# Antibody Fv design against a bacterial carrier domain-containing protein

Target, a bacterial carrier domain-containing protein: MIFEKLLTVFREVFLDEDLQIDGSTTAQDIPGWDSFVHVTLMVKVEETFGVQFDDDEIGGLADVGELQQLIAGKLG

Starting Fv, numbered sequentially along each chain: VH: QVQLVQSGAEVKKPGASVKVSCKASGYTFTDFAIHWVRQAPGQGLEWIGKIYPDSGKAHFNQKFEDRATLTVDRSTSTVYMELSSLRSEDTAVYYCAKPYGWGFAYWGQGTTVTVSS VL: DIQMTQSPSSLSASVGDRVTITCRTSGNIGRQLAWYQQKPGKAPKLLIYNADSLADAVPSRFSGSGSGTDYTLTISSLQPEDFATYYCQHSYNRLATFGGGTKVEIK

The predicted pose of the binder on its target:
């Protein structure tokens, strides 16, 4: 159920209830995904899943698929 | 339980192509990439590439970009790796793998591909 | 592409020894690093993911550490079943690369 919750988080952060994402989605694919919004997005993900990311983890993500596998690894 | 089951051994001549399948079960197939790794006899592990099953998009080790193709059949939860223009040095065991965090926790049983005249 | 240098390429050790294997990268990989054990004829077994997280059912004598460009696998007290080849692997920027491997042999 990670993807379903993650999609909800993206839609809330980007204020677009019709937003679609997949594992290959990058910051360039979503208008408004700058460095400030990225931090906001990561905080919301941490809250939603009950996980914590460090700076290296946040800065190293290339796409949604990497974020999803990072979350799965944290949930253990 | 997560399981990756690969197709059987292949014997090929130089210049041919090989297509290896990897059927996934025990998790939501479209949620995670499938990676491909090979190992030639007596050699180390070599990453070939990965595919995202939800989009079909793939990323490759530069060494293989010209010869490797990754595809997916979502209806059977199966990924395919095709390597063309085979050479004797492509003789190896080929593995598919699924990530868990930044690591490959689940591996297929391996598929031996032998390229010989 | 990020280069990986794993060292040593082989070592000889006795049961009970502390063993340290290192992996260095040509650029910061954000702790997107794993360690594997492999025995002949078998698929690799994940030991450590996320640089320092112990995988399921892996004995606590295995530990990972490091950040940036320098990473270490430590076996605190080598056991007879630990004689194998070990690999590091990064997953940086949608790509992946394995280190050259370290063969751990009985002294």
């Amino acid at each position: 159920m990670i993807f379903e919750k993650l999609l909800t988080v993206f839609r809330e952060v980007f204020l677009d209830e019709d937003l679609q994402i997949d594992g290959s989605t990058t910051a360039q694919d979503i208008p408004g995904w700058d460095s400030f919004v990225h931090v906001t997005l990561m905080v919301k993900v941490e809250e939603t899943f009950g996980v914590q990311f460090d700076d290296d983890e946040i800065g190293g993500l290339a796409d949604v698929g990497e974020l999803q596998q990072l979350i799965a690894g944290k949930l253990g | 339980q997560v399981q990756l089951v690969q197709s059987g051994a292949e014997v090929k001549k130089p210049g041919a192509s090989v297509k290896v399948s990897c059927k996934a079960s025990g998790y939501t197939f479209t949620d995670f990439a499938i990676h491909w790794v090979r190992q030639a006899p007596g050699q180390g592990l070599e990453w070939i590439g990965k595919i995202y099953p939800d989009s079909g998009k793939a990323h490759f080790n530069q060494k293989f970009e010209d010869r490797a193709t990754l595809t997916v059949d979502r209806s059977t939860s199966t990924v395919y790796m095709e390597l063309s223009s085979l050479r004797s040095e492509d003789t190896a065991v080929y593995y598919c793998a699924k990530p868990y965090g930044w690591g490959f926790a689940y591996w297929g049983q391996g598929t031996t591909v032998t390229v010989s005249s | 592409d990020i280069q990986m240098t794993q060292s040593p390429s082989s070592l000889s050790a006795s049961v009970g020894d502390r063993v340290t294997i290192t992996c260095r990268t040509s650029g910061n990989i954000g702790r997107q690093l794993a360690w594997y054990q492999q025995k002949p004829g078998k698929a690799p077994k994940l030991l450590i993911y996320n640089a320092d997280s112990l995988a399921d059912a892996v004995p606590s004598r295995f530990s990972g550490s490091g950040s940036g460009t320098d990473y270490t696998l430590t076996i605190s007290s080598l056991q007879p079943e630990d004689f194998a080849t070990y690999y590091c692997q990064h997953s940086y920027n949608r790509l992946a690369t394995f280190g050259g491997g370290t063969k751990v042999e009985i002294k």

All structures and outcomes described here were computed, and none was measured by experiment.

## 1. Light-chain Q32->F

When light-chain Q32->F was introduced, the predicted complex was far weaker than that of the starting design, which remained the running best. In CDR-L1, Q32 had hydrogen-bonded to the backbone of target G60. Phenylalanine cannot form that bond and adds bulk, which may explain why the mutant could not be placed reliably on the target.

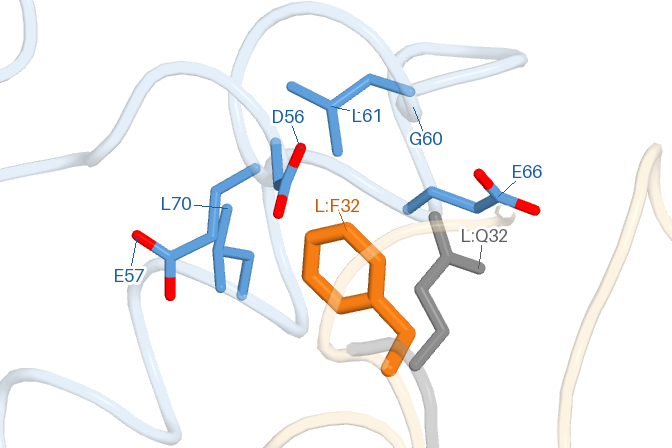
Light-chain Q32->F overlaid on the earlier pose near target G60, L61 and E66, with the old side chain gray, the new one orange and target residues blue. In every panel, a dashed line is a polar contact in that particular model; the discussion ignores those that don't recur across predictions.

## 2. Heavy-chain D54->Y

Heavy-chain D54->Y was evaluated and predicted to bind much more weakly than the running best. D54 in CDR-H2 had hydrogen-bonded to the backbone of target G23 while lying against the like-charged target D22. Tyrosine removed the charge conflict, yet no dependable binding mode emerged. A large ring may fit poorly beside this loop.

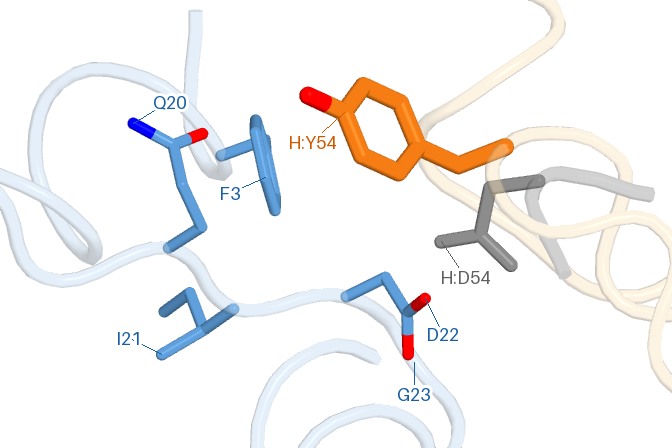
Heavy-chain D54->Y beside target D22 and G23.

## 3. Heavy-chain T28->R + Y100->W + W102->F

Our model estimated that heavy-chain T28->R + Y100->W + W102->F boosted binding, and this mutant became the running best. T28 in CDR-H1 had made no steady contact, whereas the long, cationic R28 formed a salt bridge with target E4. In CDR-H3, Y100 had rested on target G73 and G76, and W100 lay against A72 and G76. The smaller F102 kept target E66 and L70 but gave up the contacts of W102 with L61 and Q69.

Light-chain R31 and Y92 also gained contacts with target E57 and G60, respectively, and light-chain Y49 bonded to the target G73 backbone. Charge pairing and better-fitting rings were both plausible contributors, but no single swap could be credited.

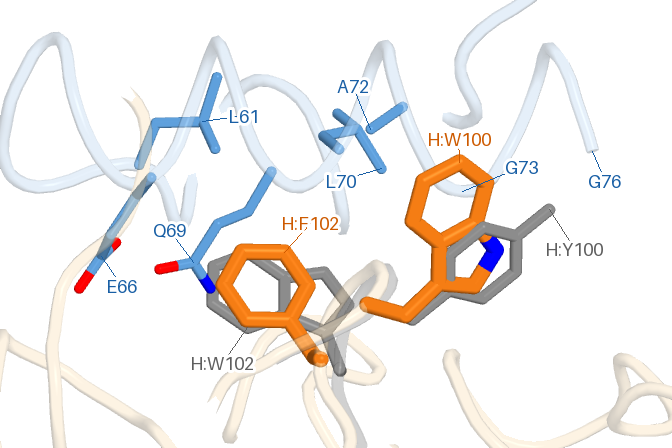
Heavy-chain Y100->W and W102->F with target E66, L70, A72 and G76.

## 4. Heavy-chain S55->T + light-chain S91->T + Y92->K

Against the target, the heavy-chain S55->T + light-chain S91->T + Y92->K form was predicted to perform far worse than the running best. In CDR-H2, T55 touched target D22 instead of making the hydrogen bond from S55 to target S24. In CDR-L3, position 91 only grazed target E66 with either residue, and K92 replaced the tyrosine's packing against target G60 with a bond to its backbone.

Heavy-chain F32, Y52 and D54 also lost packing contacts. The missing S24 bond or the missing ring could have been responsible, but the swaps were not tested separately.

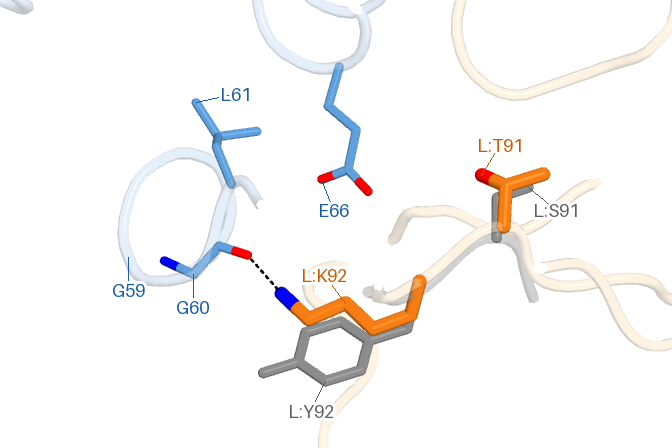
Light-chain S91->T and Y92->K near target G60 and E66.

## 5. Heavy-chain R28->T + W100->Q + G101->F

Heavy-chain R28->T + W100->Q + G101->F was judged a probable loss in predicted affinity and was not kept. Restoring threonine removed the salt bridge to target E4. Q100 merely brushed target G73, where tryptophan had covered A72 and G76. F101 reached target L70, G73 and K74 but lacked the glycine's backbone hydrogen bond to target Q69. Light-chain R31 also lost its contacts with target D54 and E57. The added ring apparently did not compensate for these losses.

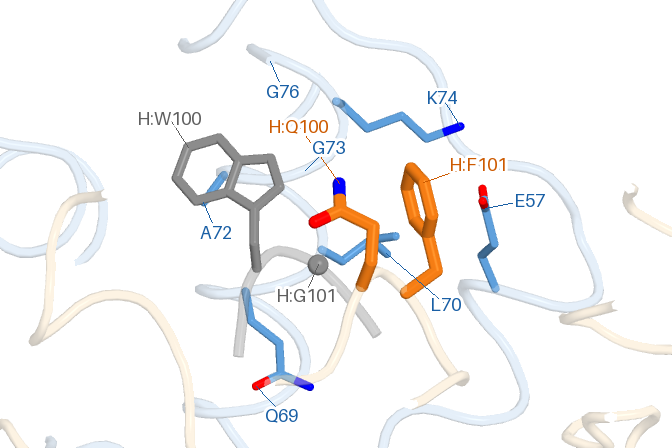
Heavy-chain W100->Q and G101->F with target Q69, L70, A72, G73 and K74.

## 6. Heavy-chain F32->Q

The modeled complex suggested that heavy-chain F32->Q left binding about unchanged, and the running best was retained. F32 in CDR-H1 had lain against target A72, while glutamine made only glancing contact with target Q68 and Q69. Elsewhere, light-chain N93 gained a backbone bond to target E66 and a few other contacts lapsed. The ring therefore seemed to contribute little in this design.

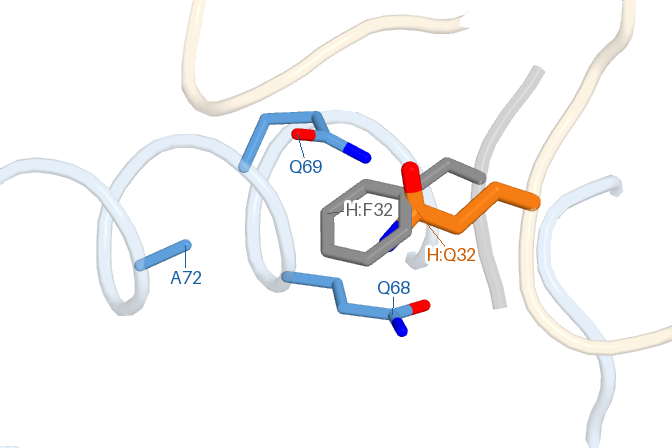
Heavy-chain F32->Q near target Q68, Q69 and A72.

## 7. Heavy-chain Y52->W + K57->F + light-chain Y92->D

With heavy-chain Y52->W + K57->F + light-chain Y92->D introduced, the computed complex was far weaker, and its geometry was uncertain. In CDR-H2, Y52 had contacted target G23 and S24 and hydrogen-bonded to D63, while K57 lay against target S24. Light-chain Y92 had covered target G60. The swaps removed a bonding hydroxyl, placed larger rings by the S24 loop and brought a negative charge toward an acidic surface. Any of these could have disrupted the fit.

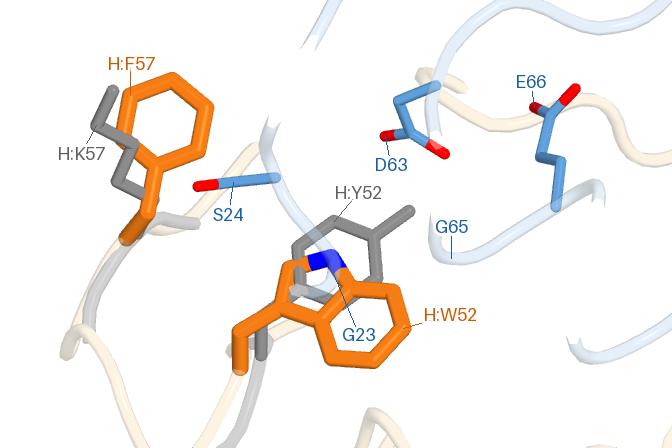
Heavy-chain Y52->W and K57->F overlaid on the earlier pose near target G23, S24 and D63.

## 8. Heavy-chain D54->E

On evaluation, heavy-chain D54->E was predicted to bind more strongly than the running best and replaced it. E54 still touched target D22, but the close approach of like charges was gone, as was the bond to the target G23 backbone. The extra methylene probably let the carboxylate move away without the bulk of the tyrosine tried earlier.

Light-chain N93 gained a backbone bond to target E66, and light-chain R31 lost its salt bridge to target D54. Both changes had also accompanied the neutral mutant 6, so they were unlikely to explain the gain.

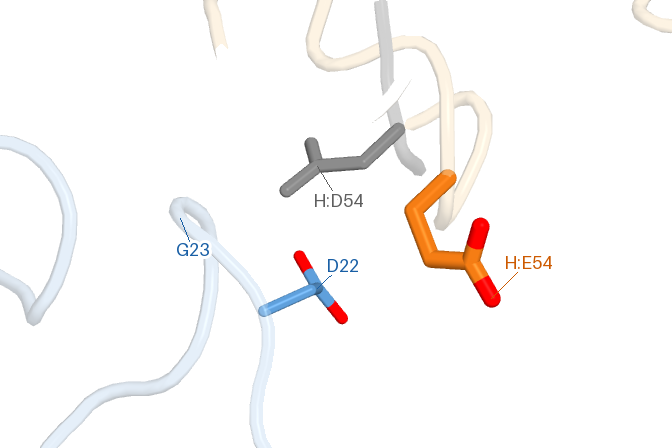
Heavy-chain D54->E beside target D22 and G23.

## 9. Light-chain Q32->D

Our model estimated that light-chain Q32->D sharply diminished binding, and it found no trustworthy placement for the mutant. In the running best, Q32 now hydrogen-bonded to target E66. Aspartate is shorter, cannot donate that bond and would be expected to repel the glutamate. Together with the phenylalanine result, this suggested that the position needed a hydrogen-bond donor.

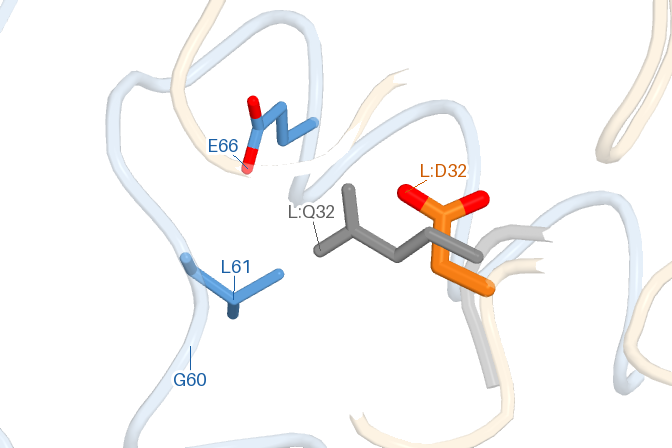
Light-chain Q32->D overlaid on the earlier pose near target G60, L61 and E66.

## 10. Light-chain Y49->R

The light-chain Y49->R form performed better against the target in the predictions and became the running best. This framework tyrosine had rested on target G73, whereas arginine only skimmed G73 and G76. New contacts appeared elsewhere: heavy-chain F32 with target Q68, heavy-chain W100 with target I2, and light-chain R31 with target E57.

The arginine's own contacts did not explain the gain. It may have let neighboring loops settle more closely, or its charge may have complemented the acidic target.

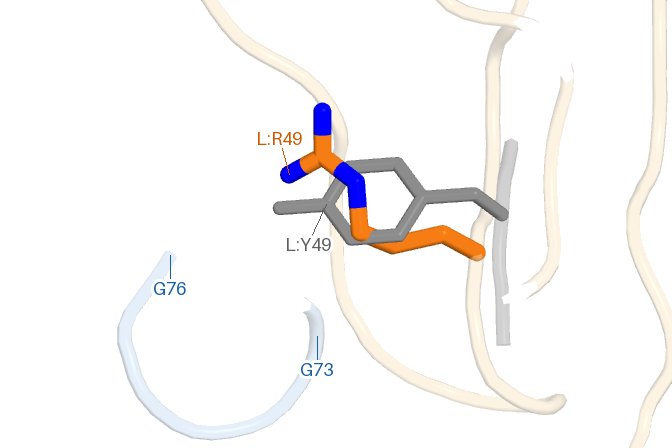
Light-chain Y49->R near target G73 and G76.

## 11. Heavy-chain W100->V

Heavy-chain W100->V appeared to bring a loss in predicted affinity and was discarded. W100 had lain against target I2 and A72 and hydrogen-bonded to the backbone of A72 and G76. Valine made only a backbone bond to target Q69, and light-chain N50 lost contact with target G73. This isolated swap suggested that the reach and bonding capacity of tryptophan mattered, consistent with mutant 5.

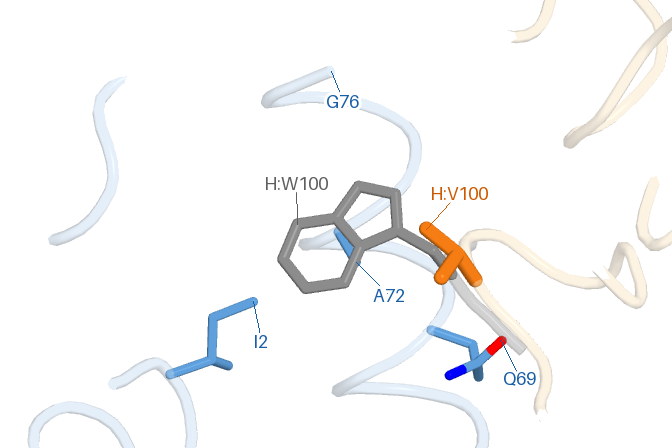
Heavy-chain W100->V with target I2, Q69, A72 and G76.

## 12. Light-chain N50->L

The modeled complex indicated that light-chain N50->L bound about as well as the running best, so the swap was not carried forward. N50 in CDR-L2 had touched target G73, and leucine extended that contact to L70 and K74. The wider nonpolar contact brought no evident benefit, perhaps because this part of the helix was only partly buried.

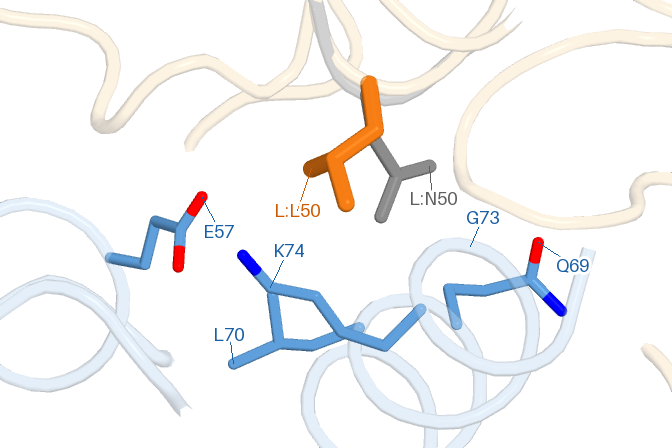
Light-chain N50->L beside target L70, G73 and K74.

## 13. Heavy-chain F32->R + S55->D + light-chain R94->Y

When heavy-chain F32->R + S55->D + light-chain R94->Y was introduced, the predicted complex was far weaker and the Fv bound in a different pose. R32 left target Q68 for a salt bridge with D16 and contacts with L19 and D29. D55 lost the serine's bond to target S24 and found no steady partner. In CDR-L3, R94 had contacted target A62 and D63 and made a backbone bond to E66, whereas Y94 lay against R11 and E17.

Removing an arginine and adding an aspartate may have made the original acidic site less attractive. The new salt bridge belonged to another site and did not signal an improvement.

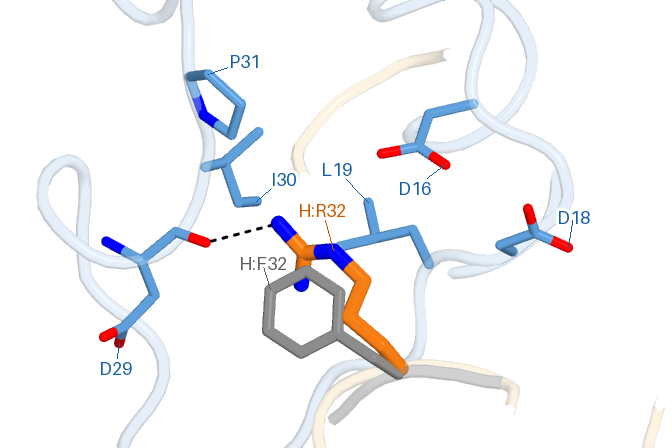
Heavy-chain F32->R near target D16, L19 and D29, with the old binder overlaid on the new pose.

## 14. Heavy-chain Y52->K

Evaluated alone, heavy-chain Y52->K was predicted to bind far more weakly than the running best, with no well-defined arrangement on the target. Y52 had lain across target G23 and S24 and hydrogen-bonded to D63. Lysine could in principle pair with D63, but it lacks the flat ring. Since the mutant carrying tryptophan here had also fared poorly, the site probably favored the ring and hydroxyl together.

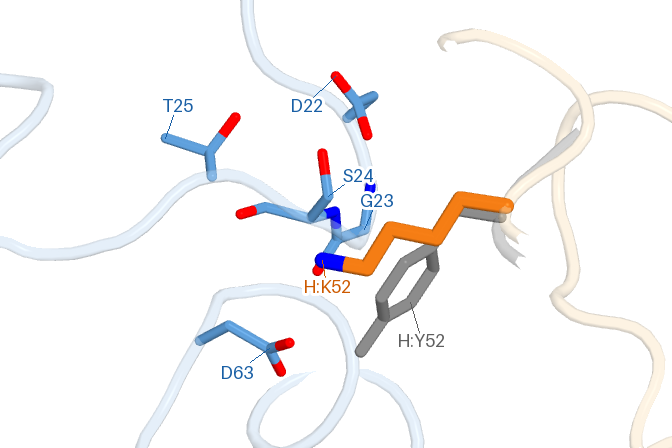
Heavy-chain Y52->K overlaid on the earlier pose near target G23, S24 and D63.

## 15. Light-chain S53->Y

Our model estimated that light-chain S53->Y made no real difference to binding, and the running best stood. S53 in CDR-L2 had scarcely reached target G73. Tyrosine lay against G73 and K74, and light-chain R49 gained a bond to the G73 backbone. As at light-chain position 50, extra contact with this end of the helix was tolerated without apparent reward.

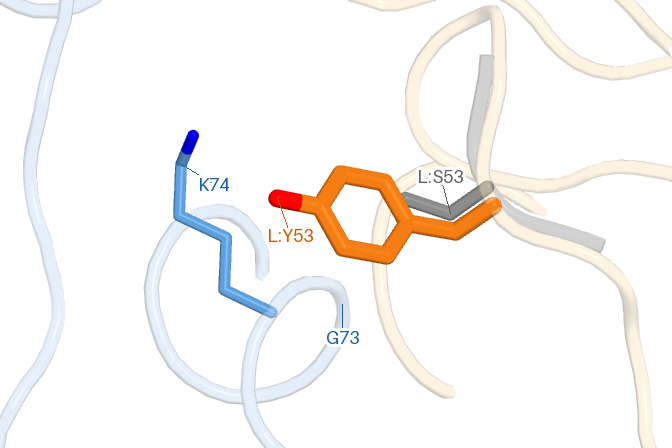
Light-chain S53->Y beside target G73 and K74.

## 16. Heavy-chain F32->L + F102->Y + light-chain N50->D

The heavy-chain F32->L + F102->Y + light-chain N50->D form was predicted to perform far worse than the running best, and its position on the target was unresolved. F32 had contacted target Q68, F102 had lain against target E66, Q69 and L70, and N50 had touched target G73. Positions 32 and 50 had each tolerated a different swap. A buried hydroxyl at 102 or the new negative charge at 50 may have been costly, but the cause was not isolated.

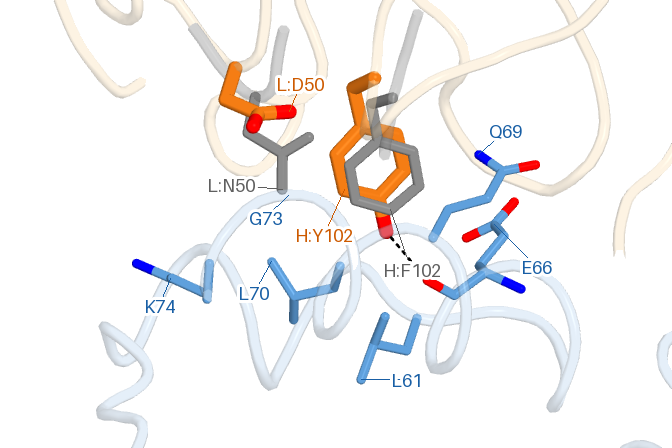
Heavy-chain F102->Y and light-chain N50->D near target E66, Q69, L70 and G73.

## Overall best design

The overall best was mutant 10, which carried heavy-chain T28->R + D54->E + Y100->W + W102->F + light-chain Y49->R. It was predicted to bind far better than the starting design, and its interface was modeled with confidence.

Final sequence: VH: QVQLVQSGAEVKKPGASVKVSCKASGYRFTDFAIHWVRQAPGQGLEWIGKIYPESGKAHFNQKFEDRATLTVDRSTSTVYMELSSLRSEDTAVYYCAKPWGFGFAYWGQGTTVTVSS VL: DIQMTQSPSSLSASVGDRVTITCRTSGNIGRQLAWYQQKPGKAPKLLIRNADSLADAVPSRFSGSGSGTDYTLTISSLQPEDFATYYCQHSYNRLATFGGGTKVEIK

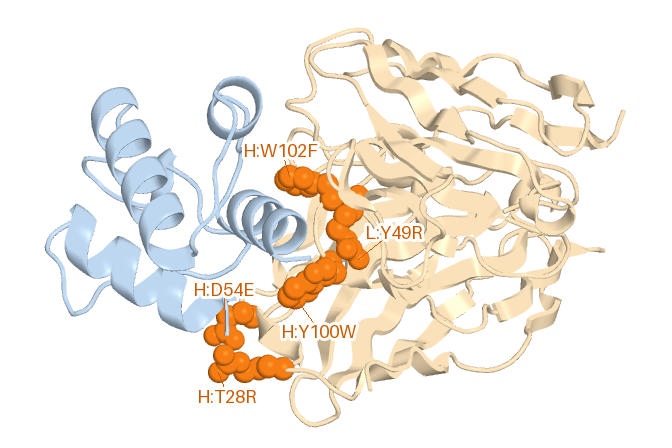
The whole final complex, with the target pale blue, the binder pale orange and side chains that differ from the start shown as orange spheres.

## What the target favored

The predictions favored aromatic heavy-chain residues at the core: W100 against target I2, A72 and G76, F102 against E66, Q69 and L70, and Y52 against G23, S24 and D63. Heavy-chain S55 and light-chain Q32 supplied hydrogen bonds to target S24 and E66, while light-chain Y92 and R94 covered target G60, A62 and D63.

Around this core, the favored design paired heavy-chain R28 with target E4 and light-chain R31 with target D54 and E57. Arginine was also preferred to tyrosine at light-chain 49, and glutamate to aspartate or tyrosine at heavy-chain 54. Added bulk at light-chain 50 or 53 made little difference.

The predictions argued against replacing light-chain Q32 with a side chain unable to donate a hydrogen bond, shrinking heavy-chain W100, or giving up heavy-chain Y52. Every mutant that introduced an aspartate facing this acidic target also fared far worse, although only light-chain Q32->D was tested alone.